# Reading a minibinder interface, one mutant at a time

Our target is the GST C-terminal domain of a putative elongation factor 1 gamma homolog from Saccharomyces cerevisiae.

Target sequence: DFKTRADILRWESLSNSDFLNEVCEVFFPLIGVKPYNATEFKAARENVDTIVSLYEKRLKKQQYLVCDDHETLADLISAAAFSLGFISFFDETWRSKHPEVTRWFNRVIKSRFFEGEFESFKMCETEMQPIK

Starting minibinder: MTEEERFEREFKEWLEESLEKMRKLLLENFGFTEEEVQALIEYRRKNTKHSKEILQGRRRAKERAKTDPKGEGLVRAFDAIMVLLI

Predicted structure:
């Protein structure tokens, strides 16, 4: 309904404008798309964790970002952004500190709305190191 | 044709393909109106910085996939992100 769509857009905006930006600032140096800058990289890592705390807090209260009993577009968009972290720098230590987000991510990537994109997805065991 | 020109054509093609998938997904499954989806499409066309970086990452992931199974996972993750980057 209208209220649910508004809530989806709010989480979508957070994922697209804040979270994805910061995740990419960490991820792209890790895979060599951008040059590594230690100051910017550290700031981005801290910003990612700050934003993740909002997701962790929400997901302590309900199974999905908007609804308790089913995924919405907000979960799909957010999980896609989170996948860049889980494949590269949300390692076992990080995941132990963020259990609700980790559990939620594993749940959402099995959504019927994904056409096999995550069938063989594997989380990193130890974080990747920057290239260059 | 230069590598930069080849990249821009590949990007434009991939972006439009991804936007059409996004359009269908939102209209058919999530109750968006045509007006809402068109606004999102126009926003995505205007704000392409991350989309281009995602294509660069996808190209790197394809090269990695030749020798490392994690590369296939990255390619598929980038495809999902490009459709859902709204």
């Amino acid at each position: 309904d209208f209220k649910t769509r508004a809530d989806i857009l709010r989480w979508e905006s957070l994922s697209n404008s804040d979270f994805l930006n910061e995740v990419c600032e960490v991820f792209f140096p890790l895979i060599g798309v951008k040059p590594y800058n230690a100051t910017e990289f550290k700031a981005a890592r801290e910003n990612v964790d700050t934003i993740v705390s909002l997701y962790e807090k929400r997901l302590k209260k309900q199974q999905y970002l908007v609804c308790d009993d089913h995924e919405t577009l907000a979960d799909l968009i957010s999980a896609a952004a989170f996948s860049l972290g889980f494949i590269s720098f949300f390692d076992e230590t990080w995941r132990s500190k963020h259990p609700e987000v980790t559990r939620w991510f594993n749940r959402v990537i099995k959504s019927r709305f994904f056409e096999g994109e995550f069938e063989s997805f594997k989380m990193c065991e130890t974080e990747m190191q920057p290239i260059k | 044709m230069t590598e930069e020109e080849r990249f821009e054509r590949e990007f434009k093609e991939w972006l439009e393909e991804s936007l059409e998938k996004m359009r269908k997904l939102l209209l058919e499954n999530f109750g968006f109106t045509e007006e809402e989806v068109q606004a999102l499409i126009e926003y995505r066309r205007k704000n392409t910085k991350h989309s281009k970086e995602i294509l660069q990452g996808r190209r790197r992931a394809k090269e990695r996939a030749k020798t490392d199974p994690k590369g296939e996972g990255l390619v598929r993750a980038f495809d999902a992100i490009m459709v859902l980057l709204i």

Every structure here is a computer model, and every effect on binding is predicted from those models rather than measured.

## Helices 3 and 4 and the tail

Let's begin with K70L, in the binder's fourth helix, which greatly improves predicted binding. Lys70 only grazes target Ile87, whereas leucine settles against both Ile87 and Met128. A nonpolar side chain plausibly suits those greasy neighbours, although contacts also shift as far away as the binder's tail. This mutant becomes our template, the design on which we build.

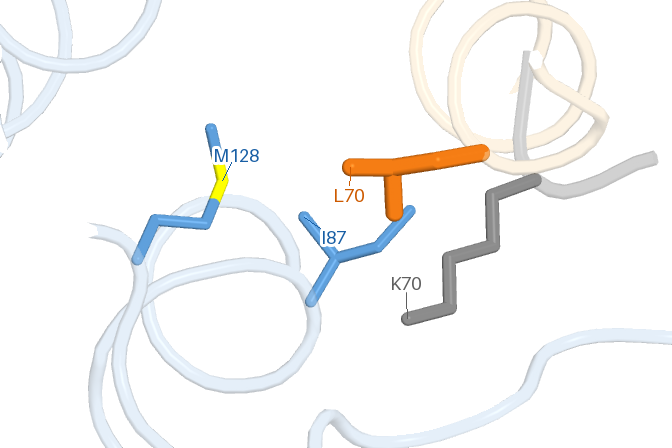
K70L beside target Ile87 and Met128, with the old side chain in gray, the new one in orange and target residues in blue. These views use one predicted model apiece and draw its polar contacts as dashes; the description keeps to bonds found in a majority of the models.

Next comes L85R, in the tail, and the modelled interaction gets weaker. Leucine and arginine both merely brush target Asn16 and Leu20, so the local contacts offer little explanation. We keep Leu85.

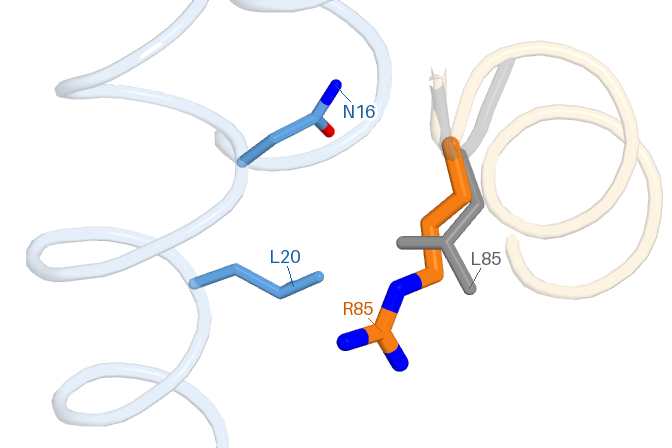
L85R near target Asn16 and Leu20.

Now we pair H50L, in helix 3, with L70K, and the mutant outperforms the template in silico. His50 rested against target Leu20, while Leu50 only skims Leu20 and Asn21. The restored Lys70 keeps target Ile87 but gives up Met128. Meanwhile, binder Glu53 gains contact with target Phe28 and a salt bridge to target Lys34, and binder Gln56 meets target Val33.

Notice that this new template differs from the start by H50L alone. Leucine at 50 is therefore favorable in its own right, perhaps because it lets helix 3 sit better. We cannot tell whether restoring the lysine helps or hurts.

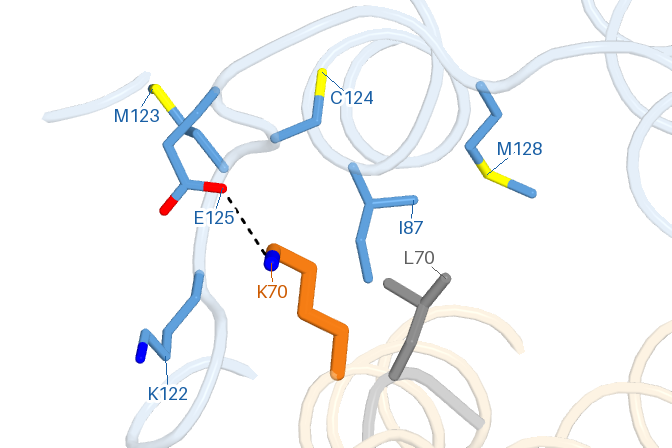
L70K among target Ile87, Lys122, Cys124 and Met128.

With R60I in helix 3 and A80V in helix 4, predicted binding is essentially unchanged. Ile60 still touches target Val33, but loses the arginine's hydrogen bond to the backbone of target Gly32. Val80 meets the same target residues as alanine: Phe114, Glu117 and Phe118. Both mutations could be neutral, or they could cancel, and we adopt neither.

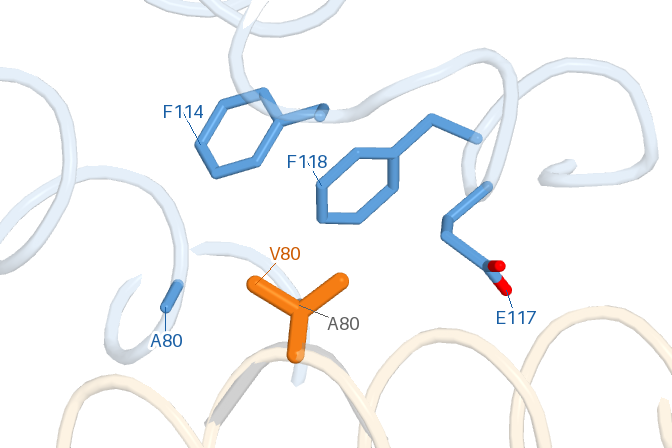
Binder mutation A80V facing target Phe114, Glu117 and Phe118.

## The tail and the adjoining turns of helix 4

At the binder's last residue, I86Y sharply reduces predicted binding. Isoleucine lies against target Leu73 and Ile77, and tyrosine holds on to Ile77 only. The hydrogen bond from the backbone of binder Leu84 to target Asn16 also disappears. A reasonable reading is that the long, flat ring fits this aliphatic patch poorly and disturbs the tail. Ile86 stays.

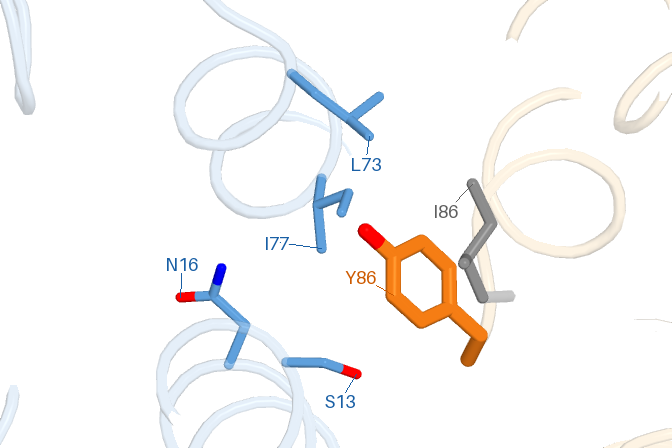
I86Y with target Asn16, Leu73 and Ile77.

Back in helix 4, A80S is predicted to destabilize the complex substantially. Serine remains against target Phe114 and Phe118 but loses alanine's contact with Glu117, and the salt bridge from binder Glu53 to target Lys34 goes too. The likely cost is a hydroxyl beside aromatic rings, where it gives up water without finding a good replacement partner. We retain alanine.

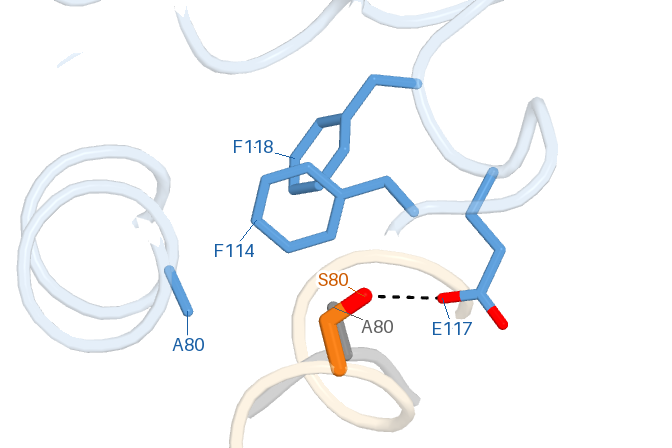
Binder mutation A80S beside target Phe114, Glu117 and Phe118.

One turn along, L84M performs about as well as the template in silico. Methionine preserves leucine's contacts with target Leu76, Ile77 and Phe114, along with the backbone hydrogen bond to target Asn16, and also reaches target Ala80. A flexible hydrophobic chain seems an adequate substitute, but the added contact brings no evident gain, so leucine remains.

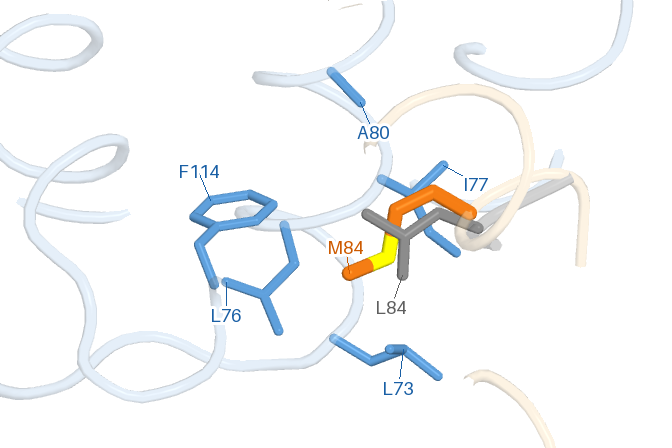
Binder mutation L84M against target Leu76, Ile77, Ala80 and Phe114.

Take L85Q and I86G together, and the modelled interaction weakens. Gln85 engages more than leucine did, hydrogen bonding to target Ser15 and touching Leu20 and Ile77. Gly86, however, has no lasting contact to replace isoleucine's hold on target Leu73 and Ile77. That loss may outweigh what glutamine adds, though the pair doesn't let us separate them. The template keeps its tail.

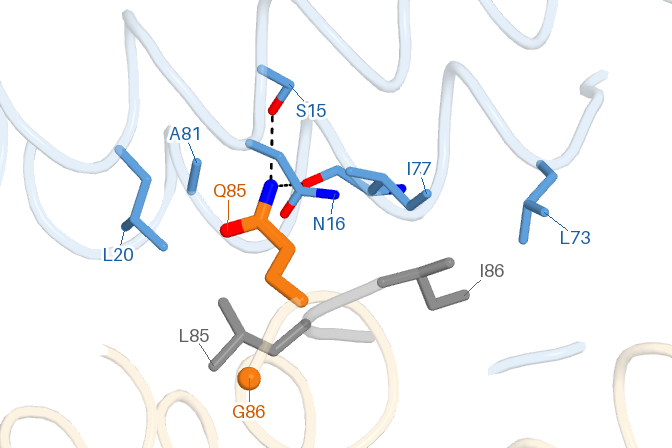
L85Q and I86G near target Ser15, Leu20, Leu73 and Ile77.

L84I swaps leucine for its isomer, and predicted binding falls steeply. Isoleucine keeps target Leu76 and Ile77, trades Phe114 for target Ala80, and loses the backbone hydrogen bond to Asn16. Binder Ile86 also comes away from target Leu73. Since both isomers are hydrophobic, we might suspect that isoleucine's particular shape unsettles the end of the helix. We set it aside.

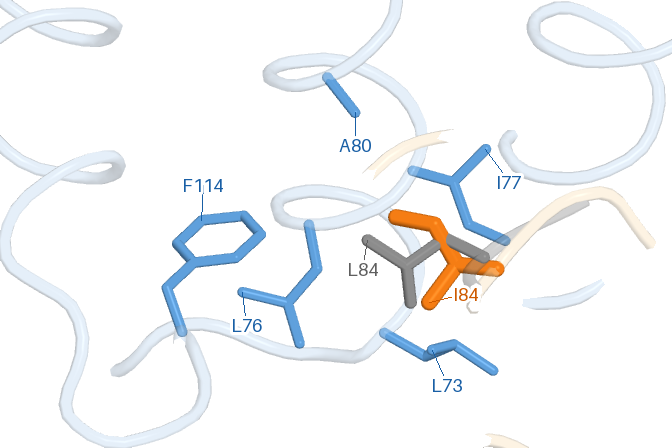
Binder mutation L84I with target Leu73, Leu76, Ile77, Ala80 and Phe114.

## The middle of helix 4

The A77T mutant underperforms by a wide margin in silico. Ala77 sits against target Phe121, while threonine contacts target Ser83 and Leu84 instead. Threonine brings a hydroxyl and a branch next to the backbone, and it is less comfortable in a helix than alanine. Any of these could matter where the two proteins approach closely. The template is unaltered.

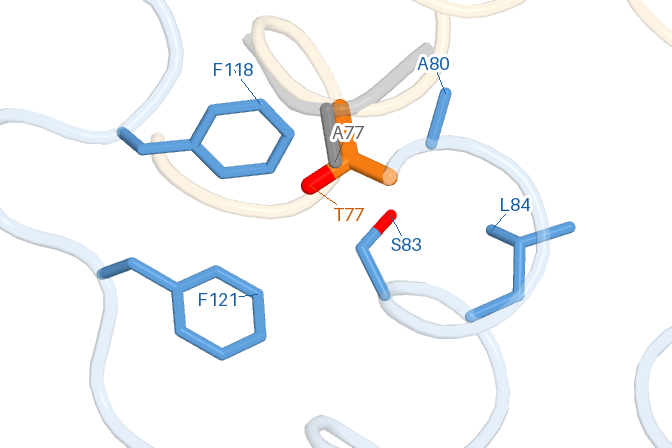
A77T among target Ser83, Leu84, Phe118 and Phe121.

Next door, F78L makes the modelled interaction stronger. Phenylalanine touches target Phe27 and Leu84, and leucine keeps only the latter. Elsewhere, though, binder Leu50 now reaches target Phe28, and binder Ala77 reaches target Phe118. The smaller side chain may let helices 3 and 4 settle more snugly, even as it touches less of the target itself. We carry F78L forward with H50L.

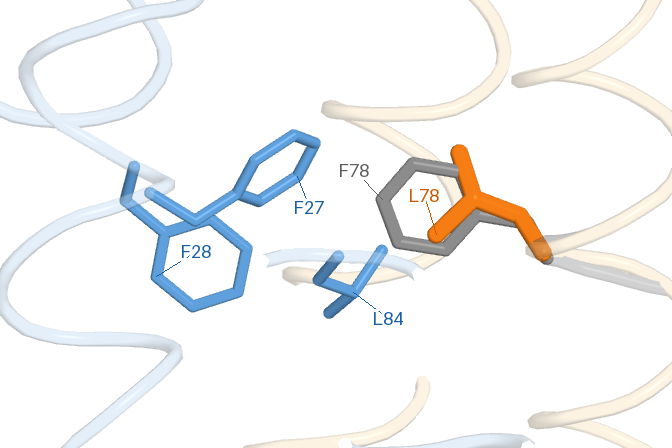
F78L beside target Phe27, Phe28 and Leu84.

On this template, I81V leaves predicted binding about where it was. Valine is a carbon smaller, yet it maintains contact with target Ala80 and Leu84 and picks up target Leu20. This nonpolar patch appears to accept either branched side chain, and we stay with isoleucine.

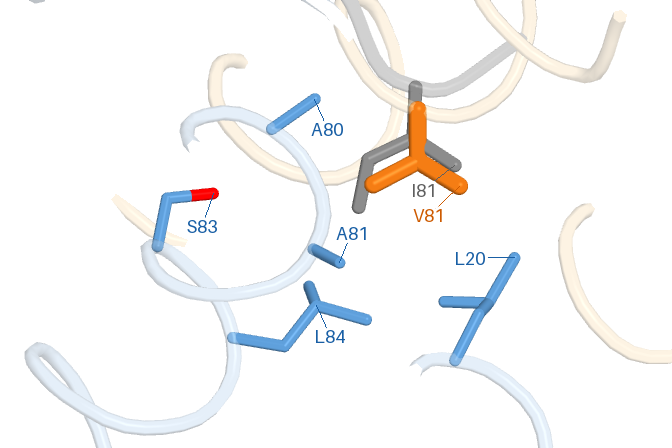
I81V facing target Leu20, Ala80 and Leu84.

Returning to position 77, A77Y is predicted to destabilize the complex. Tyrosine retains alanine's contacts with target Phe118 and Phe121 and adds Ile87. But binder Phe30, Leu50 and Arg60 lose touch with target Thr72, Phe28 and Ile31, respectively. Perhaps making room for the ring displaces the rest of the binder. Taken with threonine, this suggests a site suited to something small, and Ala77 stays.

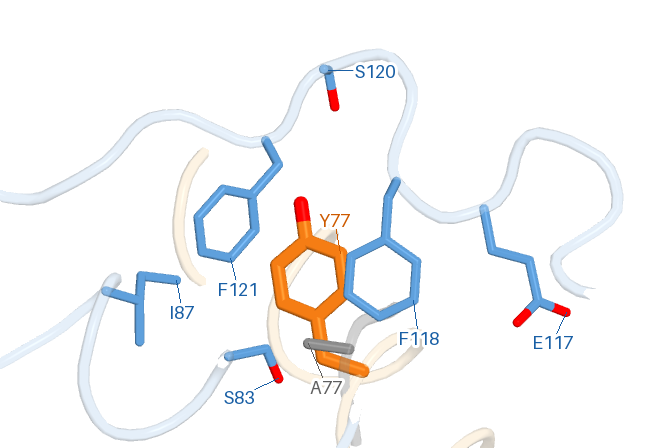
A77Y with target Ile87, Phe118 and Phe121.

## The flanking contacts and the end of helix 4

In helix 3, Q56W makes no appreciable difference to the modelled interaction. Glutamine leans on target Val33, and tryptophan does the same. The large ring finds no additional partner, which may be why its extra surface earns nothing. We keep glutamine.

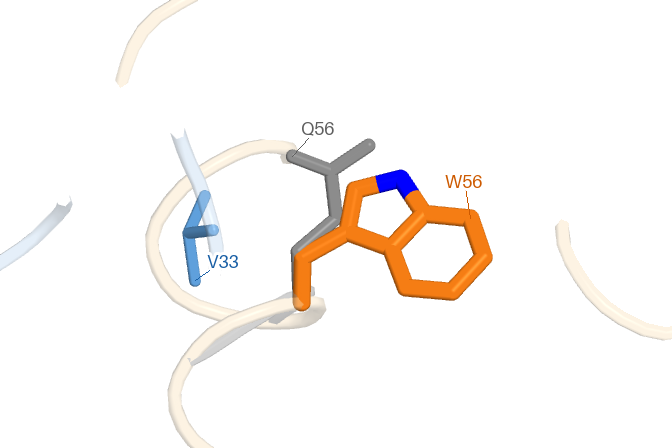
Q56W next to target Val33.

In the loop after helix 1, F32R comes out roughly level with the template in silico. Here the chemistry changes completely: phenylalanine's nonpolar contact with target Leu73 gives way to a salt bridge with target Glu12. One interaction apparently compensates for the other, and Phe32 remains.

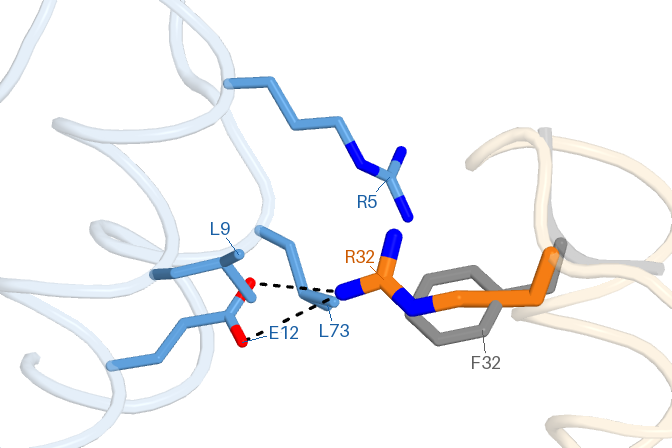
F32R near target Arg5, Leu9, Glu12 and Leu73.

Now we see A80V by itself, and predicted binding holds steady. Like alanine, valine contacts target Phe114, Glu117 and Phe118. Nearby, target Glu117 gains a salt bridge with binder Arg76 but also lies close to the like charge of binder Asp79. Comparing valine with serine suggests that position 80 accepts modest bulk much more readily than polarity. We keep alanine.

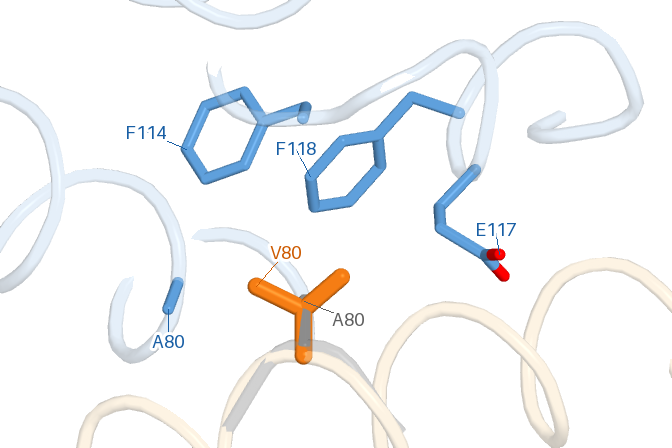
Binder mutation A80V among target Ala80, Phe114, Glu117 and Phe118.

Combining L26V in helix 1 with L84T in helix 4 has little effect on the predicted stability of the complex. Val26 touches target Leu73, as leucine did. Thr84 keeps target Leu76 and Ile77 but loses Phe114, while the backbone of binder Ile86 gains a hydrogen bond to target Asn16. Neither mutation is adopted.

Threonine branches just as isoleucine does, and both lose target Phe114, so neither feature alone explains L84I. Bear in mind that this mutant also has a different template and a second mutation.

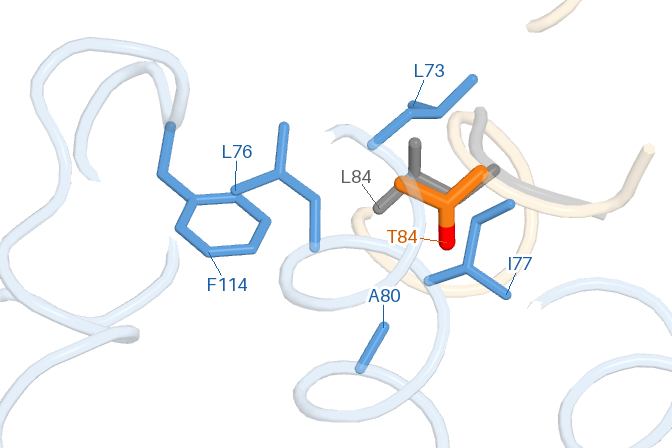
Binder mutation L84T beside target Leu76, Ile77 and Phe114.

## The whole interface

Our best design overall carries H50L and F78L, and its predicted binding is greatly improved over the start, with a confidently modelled interface.

Final sequence: MTEEERFEREFKEWLEESLEKMRKLLLENFGFTEEEVQALIEYRRKNTKLSKEILQGRRRAKERAKTDPKGEGLVRALDAIMVLLI

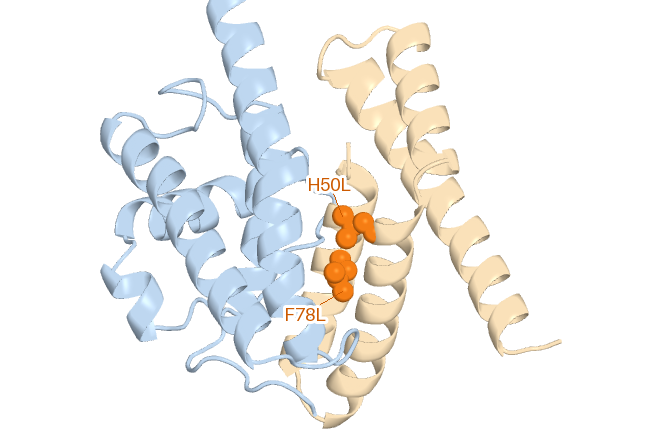
The final complex, with the target in pale blue, the binder in pale orange and the side chains from H50L and F78L as orange spheres.

So what does this target want? The predictions favor a mostly nonpolar face on helix 4, with carefully sized side chains. Binder position 77 does best with alanine against target Phe118 and Phe121. Position 80 takes alanine or valine beside target Phe114 and Phe118. Against target Leu84, position 78 prefers leucine to phenylalanine, and position 81 accepts isoleucine or valine. Binder position 84 suits leucine or methionine over target Leu76 and Ile77, with threonine tolerated alongside L26V.

Around that face, the models favor Ile86 on target Leu73 and Ile77, and Leu50 by target Leu20 and Phe28. Leucine at 70 helps the starting design but is untested with Leu50. Binder Phe30 and Leu74 supply further hydrophobic contact, and Glu53 supplies a salt bridge, though none is varied here. Positions 32 and 56 each tolerate a very different side chain.

The predictions argue against serine at binder position 80, threonine or tyrosine at 77, isoleucine at 84, arginine at 85, tyrosine at 86, and a tail ending in glutamine and glycine. Above all, they favor hydrophobic side chains that fit the available space and let their neighbours stay in contact.